Reading an Interface, One Mutation at a Time

Let us begin with the target, a DUF523 domain-containing protein from Bacteria; the chain shown may be one domain of it. Our binder is a minibinder of 77 residues. Every structure and every binding outcome here is computed; nothing was measured.

Target sequence: MALPPILVSACLVGLCSRYDGVCRPSTVCLDALRGLAWVPCCPEQLGGLPTPRLAADIDGGDGEAVLAGAARIIAKDGADVTASFLRGAEECGKIAAMLGARRAFLKARSPSCAVTGVIGVTAALLRRQGLTLDEF
Starting design: GKTYTVEEAKEFVKKNPYLSKHFKKTQLQYLDLLKKNAKTEEEKKIMKENIKALVKMLKDYKKYRKEKGYPPEEENQ

Folding the sequences together gives this model.
Amino acid sequence: MALPPILVSACLVGLCSRYDGVCRPSTVCLDALRGLAWVPCCPEQLGGLPTPRLAADIDGGDGEAVLAGAARIIAKDGADVTASFLRGAEECGKIAAMLGARRAFLKARSPSCAVTGVIGVTAALLRRQGLTLDEF
Amino acid sequence: GKTYTVEEAKEFVKKNPYLSKHFKKTQLQYLDLLKKNAKTEEEKKIMKENIKALVKMLKDYKKYRKEKGYPPEEENQ
């Protein structure tokens, strides 16, 4: 039986989904994916945000705090984009379930995807769903 | 499961009304990347597995959105 596919932050594999629209793959991530099935996602696109878009960051906590309603996500212009980030996380969680994914390869230092330090909103949700998270 | 070509998978992406234009563009680029990089028979096998996973997800996602009564994505977002 084939292993279930890995969910991957789209920018890690060179897709142009970053907030600034830059296509910057991680060779370390691509090497780790060698020989494996995977499907890319960008939670910020799934949440309805355009590419490119203004950079955003978590205000008042981490991704767990955002899920709990205790923190917000604020774009550089001061706009509250919390609802978009929460929608994106929820949609990524649904996609992971549909794929039967047990692992996610996620982008470091992202308000959606960071695993270490300040955990991102999508990373926090996927961890709650029981996925094993690897950061790049 | 059925094996799909890259071109067939692109149609599943393009015809899914529940994907935003930005997400569709990213998935079409993904399919182009898979086709470009699959040179050896082993790489082609992995490409077919990736395409199969994507098409399954697109079908399930479309069904999910229909069952929940969510509207199609607006072109202006």

How does the starting design sit? In the model, two binder helices do most of the work. On helix 2, F23 packs on the target's C41, Q45 and L46, while Y30 packs on L15, W38 and P40 and hydrogen-bonds to the backbone of W38. H22 and T26 add contacts around Q45. On helix 3, N50 hydrogen-bonds to the backbone of W38, and further along M57, Y61 and Y64 lie against a target helix that includes E91, K94, I95, M98 and L99. In the loop after helix 3, E73 forms a salt bridge with the target's R87. Each design below is compared with the best design so far, which at first is this one.

Take two neighbours on helix 3: E to R at position 49 and N to H at position 50. Is this double mutant predicted to be a poorer binder of the target than the best design so far? Result: Yes, a much poorer binder, by the model's estimate, so the starting design stays. Before the change, E49 only grazes the target's A37, while N50 hydrogen-bonds to the backbone of W38. Afterwards the model cannot settle on a placement, so there are no new contacts to read. Both new side chains are bulkier, which may crowd this spot, but the pair cannot be split.

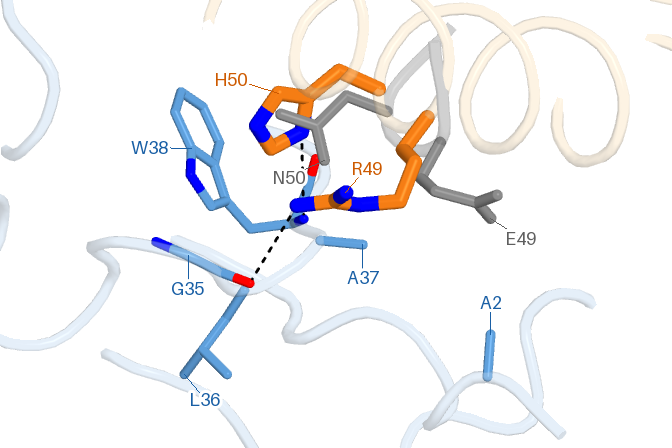
E to R at position 49 and N to H at position 50, old side chains gray and new ones orange, near the target's A2, G35, L36, A37 and W38 in blue. These views use one predicted model apiece and draw its polar contacts as dashes; only those that persist from model to model count as bonds in the text.

Now combine F to G at position 23, on helix 2, with R to E at position 65, on helix 3. Will the target be bound less tightly after these mutations? Result: Yes, far less tightly, the model predicts; the starting design is kept. F23 had packed on the target's C41, Q45 and L46, and glycine has no side chain to replace it. R65 sat near R87, a like charge, so glutamate might look like an electrical improvement. Yet no reliable placement emerges. Losing the phenylalanine is a plausible cause, though the two mutations were never separated.

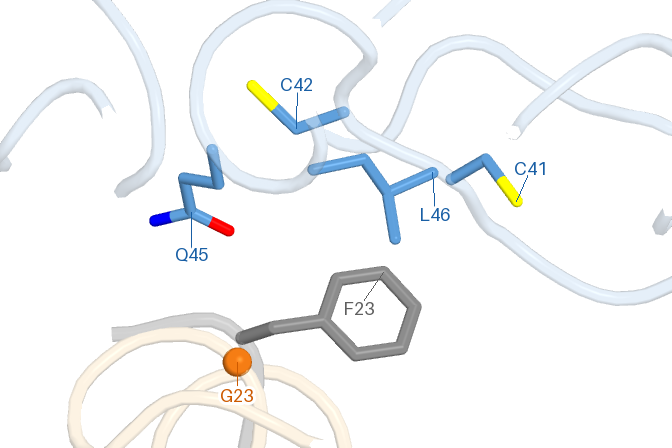
F to G at position 23, laid onto the earlier design's pose, with the target's C41, C42, Q45 and L46.

Consider Y to F at position 64, near the end of helix 3. Does removing one hydroxyl sacrifice predicted binding strength? Result: Yes, some strength is sacrificed in the prediction, and Y64 stays. The puzzle is that both side chains pack on the target's K94 and M98. The listed contacts do not explain the drop; perhaps the lost polar group matters in a way they do not capture.

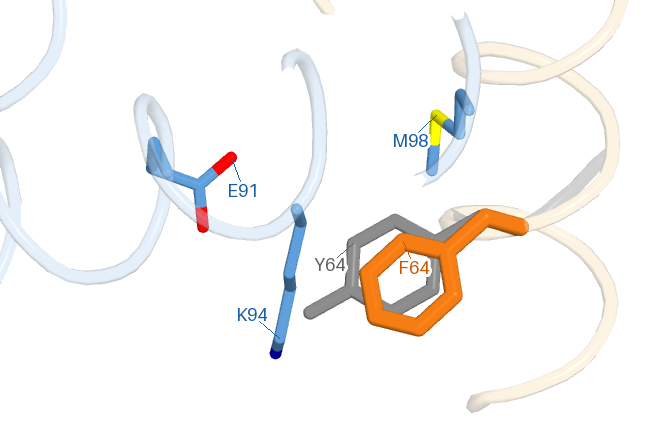
Y to F at position 64, beside the target's E91, K94 and M98.

Stay at that position, but try Y to W at position 64, together with E to S at position 74 in the loop. Does this design bind the target more tightly than the best design so far? Result: Yes, more tightly, according to the model, and it becomes the best design so far. Tyrosine touched K94 and M98; tryptophan packs on those two and also on E90 and E91. Its larger aromatic surface probably helps. Position 74 has no steady target contact before or after, so its share is unknown. F23 loses its packing on C41 along the way.

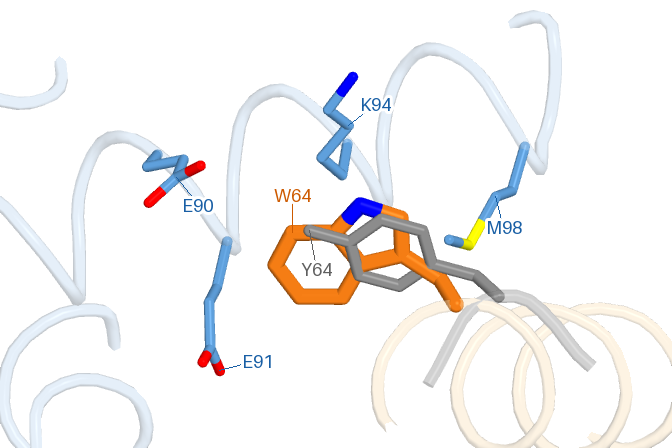
Y to W at position 64, with the target's E90, E91, K94 and M98.

Next, two helix 3 positions shrink: A to G at position 53 and Y to S at position 61. Should this pair go into the affinity-maturation round? Result: No; it seems to undermine predicted binding badly, and the best design so far is unchanged. A53 had packed on the target's P5, and Y61 had packed on E91 and I95 while hydrogen-bonding to E91. The glycine and serine make only glancing contacts. K56 and Y70 pick up some packing, but Q27 and K56 each lose a hydrogen bond to the target's backbone. The likeliest reason is the lost tyrosine, with its ring and its hydrogen bond, but the pair was tested only together.

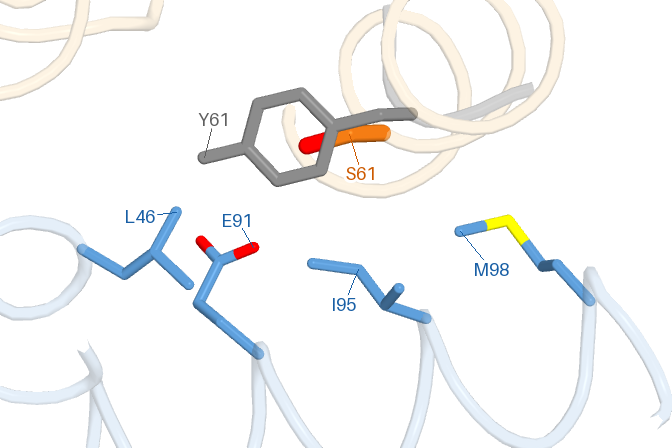
Y to S at position 61, near the target's L46, E91, I95 and M98.

What about K to W at position 56 and R to L at position 65, both on helix 3? After these mutations, does the binder hold the target more or less avidly? Result: Much less avidly, it seems from the prediction, so neither is carried forward. K56 had hydrogen-bonded to the backbone of the target's M98. R65 had a salt bridge with E91, despite lying near the like-charged R87. The model finds no dependable pose for the new pair. Leucine cannot form that salt bridge, which may contribute, but tryptophan's effect is tangled up with it.

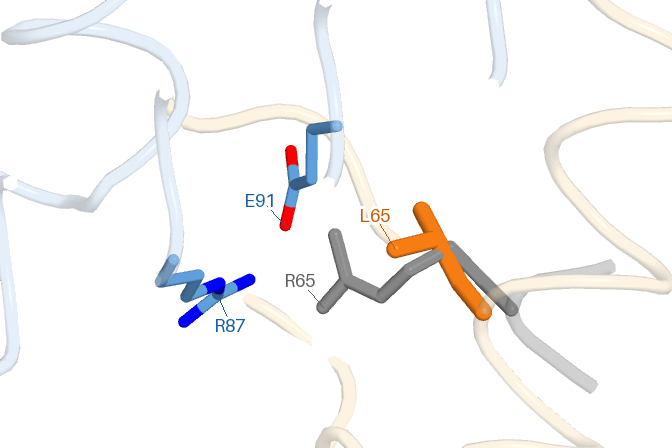
R to L at position 65, with the target's R87 and E91.

Return to helix 2 for F to H at position 23, this time alone. Is this variant predicted to be a poorer binder than the best design so far? Result: No, an equivalent binder, in the model's view; F23 stays in the best design so far. Phenylalanine packed on the target's Q45 and L46, whereas histidine packs on L46 only, and Q27 loses its hydrogen bond to the backbone of P40. Histidine is still a flat aromatic ring, which may be enough to hold this spot.

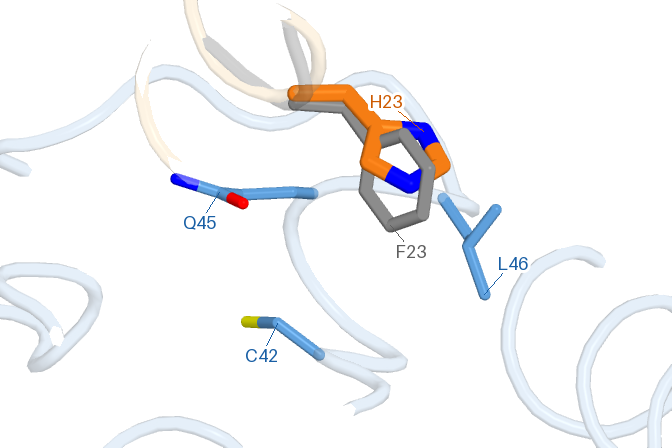
F to H at position 23, near the target's C42, Q45 and L46.

Here are two subtle swaps between oily residues: L to M at position 34, on helix 2, and L to I at position 54, on helix 3. Will the target be bound less tightly? Result: Yes, less tightly, the model expects, and both are left out. L34 had only brushed the target's W38, and methionine has no steady contact. Isoleucine at 54 actually packs on V39, where leucine had merely grazed it, and Y70 gains contacts with R87 and E90. The contacts, then, do not explain the loss.

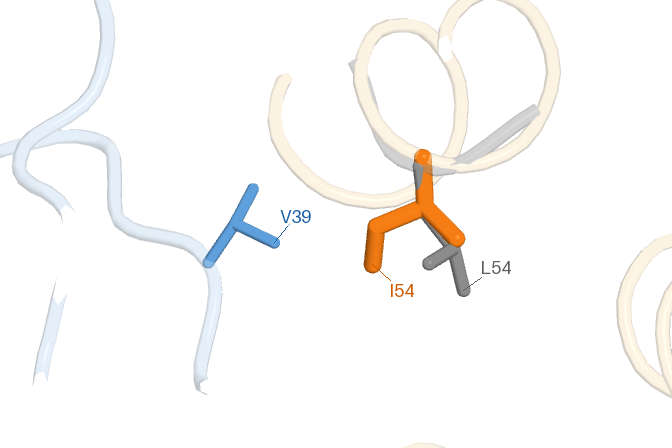
L to I at position 54, beside the target's V39.

Can we separate that pair? Try L to M at position 34 by itself. Does it sacrifice binding strength? Result: No, predicted strength is preserved, and the best design so far remains as it was. The light touch on the target's W38 disappears, apparently at little cost. This points towards the isoleucine at 54, or its combination with methionine, as the source of the previous loss.

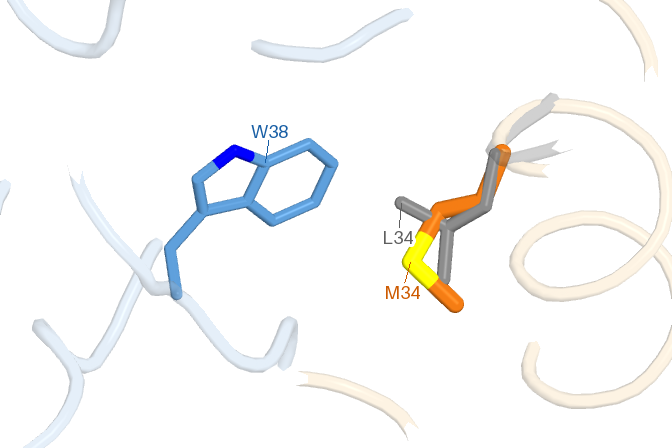
L to M at position 34, near the target's W38.

Now test the tryptophan: W to H at position 64. Does the histidine variant bind the target more tightly than the best design so far? Result: No, far less tightly in the prediction, so W64 stays. Tryptophan packed on E90, E91, K94 and M98; histidine keeps only K94 and M98. R65 also loses its salt bridge with E91. The smaller, more polar ring probably covers too little of this surface.

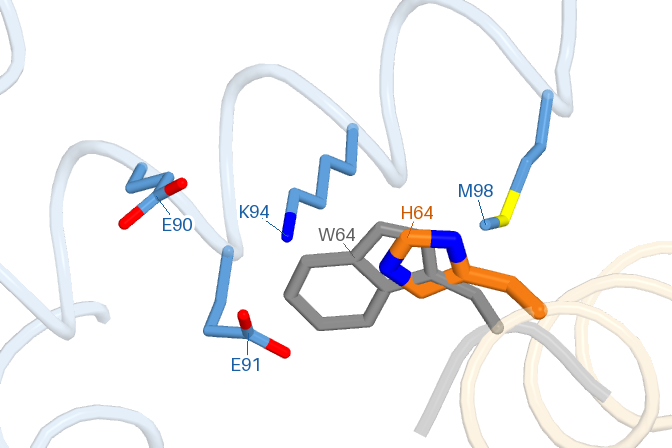
W to H at position 64, with the target's E90, E91, K94 and M98.

Consider a charge near the end of helix 3: K to Q at position 68. Should this mutation go into the affinity-maturation round? Result: Optional; predicted binding seems unaffected, and K68 is kept. The lysine forms a salt bridge with the target's E90, while the uncharged glutamine has no steady contact. This salt bridge may therefore add little in this setting.

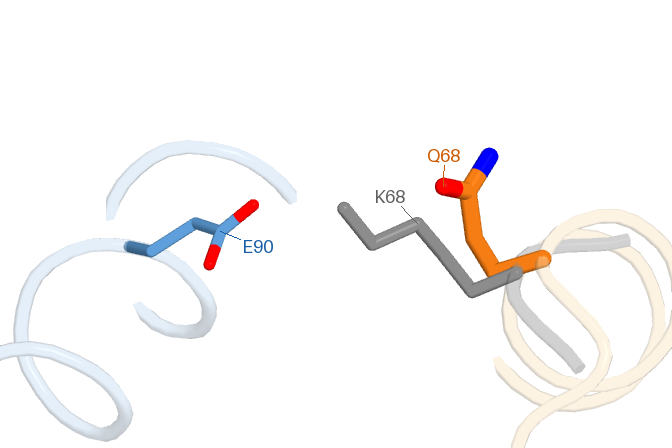
K to Q at position 68, near the target's E90.

At position 53, let us go larger instead of smaller: A to V. After this mutation, is the target bound more or less avidly? Result: Apparently neither; modelled binding looks unchanged, and A53 stays. Alanine packs on the target's P5, and valine packs on P5 and V39. The extra oily contact brings no visible gain, and the contacts do not say why.

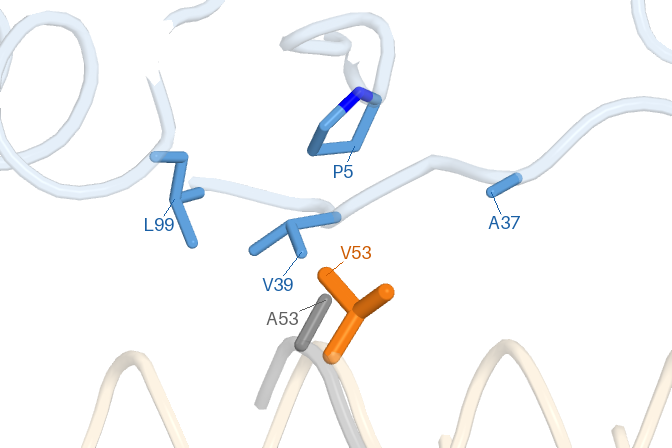
A to V at position 53, with the target's P5, A37, V39 and L99.

Next come I to K at position 46 and L to I at position 54, both on helix 3. Is this double mutant a poorer binder than the best design so far? Result: Yes, a poorer binder, the model predicts, and the best design so far is retained. I46 had packed on the target's G35, which lysine only grazes. At 54, isoleucine again packs on V39. Putting a charge in place of an oily side chain may hurt, but isoleucine at 54 was also present in an earlier losing pair, so the blame stays shared.

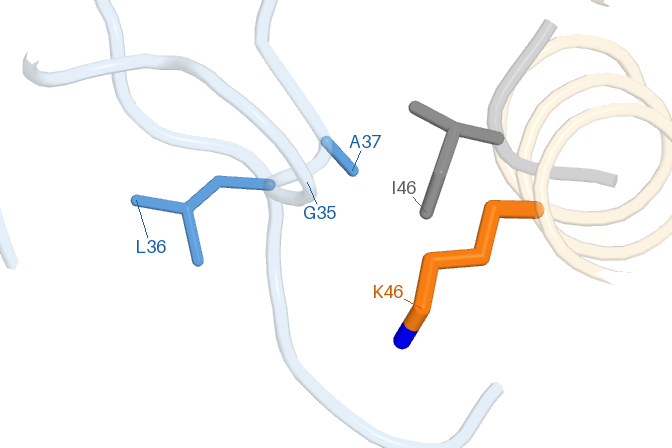
I to K at position 46, beside the target's G35, L36 and A37.

Look again at position 50, now with N to S. Will the target be bound less tightly? Result: No, more tightly, by prediction, and S50 joins the best design so far. Asparagine packed on A37 and hydrogen-bonded to the backbone of W38. Serine gives up the packing but keeps the hydrogen bond, and nearby I46 now packs on L36. A smaller polar side chain seems to suit this spot.

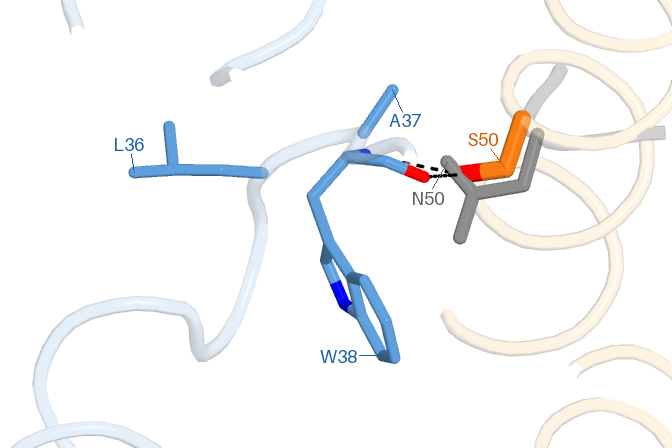
N to S at position 50, near the target's L36, A37 and W38.

If small works there, what of S to K at position 50? Does it sacrifice binding strength? Result: Yes, a great deal of predicted strength is sacrificed, so S50 remains. Lysine packs on the target's A37 and W38 but loses the hydrogen bond to the backbone of W38. I46 loses L36, and W64 loses E90, while Q29 gains packing on L15. A long, charged side chain is probably a poor fit here, even though it touches more of its immediate surroundings.

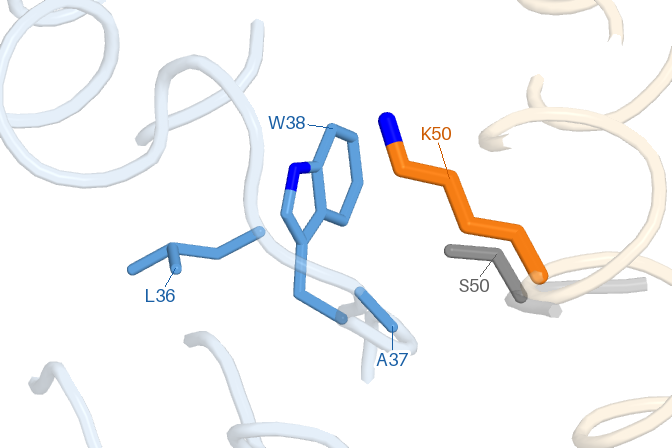
S to K at position 50, with the target's L36, A37 and W38.

Finally, pair Q to I at position 27, on helix 2, with E to Y at position 73, in the loop. Does this design bind the target more tightly than the best design so far? Result: Yes, more tightly, the model suggests, and both mutations are carried forward. Q27's hydrogen bond to the backbone of P40 gives way to a light touch, and E73's salt bridge with R87 gives way to glancing contact with L46 and G48. Elsewhere, F23 packs on C41, K68 has a salt bridge with E90, and Y70 packs on R87, though K56 loses its hydrogen bond to M98. Those gains may outweigh the losses, but the two mutations cannot be credited separately.

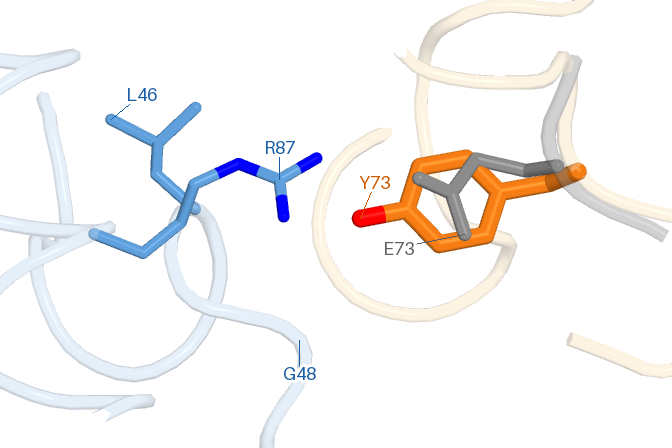
E to Y at position 73, near the target's L46, G48 and R87.

That last design is the overall best, predicted to bind far better than the start. It carries I27, S50, W64, Y73 and S74.

Final design: GKTYTVEEAKEFVKKNPYLSKHFKKTILQYLDLLKKNAKTEEEKKIMKESIKALVKMLKDYKKWRKEKGYPPYSENQ

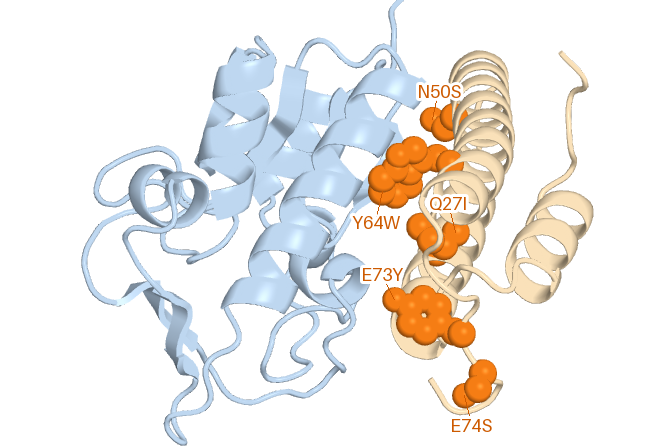
The whole final complex, with the target pale blue, the binder pale orange, and side chains that differ from the start shown as orange spheres.

So what does this target want from a binder? Along its helix at E90, E91, K94 and M98, the predictions favor a broad aromatic side chain at position 64: tryptophan fares best, while phenylalanine and histidine each lose ground. Beside it, Y61 and R65 both contact E91 and look worth keeping, though they were changed only alongside other residues. Near W38, position 50 favors a small polar side chain that can hydrogen-bond to the target's backbone, and lysine is best avoided. Near Q45 and L46, position 23 appears to want an aromatic ring; histidine is tolerated, while glycine failed in company with another mutation. Y30, M57 and T26 also hold steady contacts in the final model, but no mutation tested them.

Some positions leave more freedom: methionine at 34, glutamine at 68 and valine at 53 all look neutral when tried alone. Be wary of isoleucine at 54 and lysine at 46, with the doubt that comes from paired mutations. And remember the broader lesson: a new contact, or a lost one, does not by itself settle how a design is predicted to fare.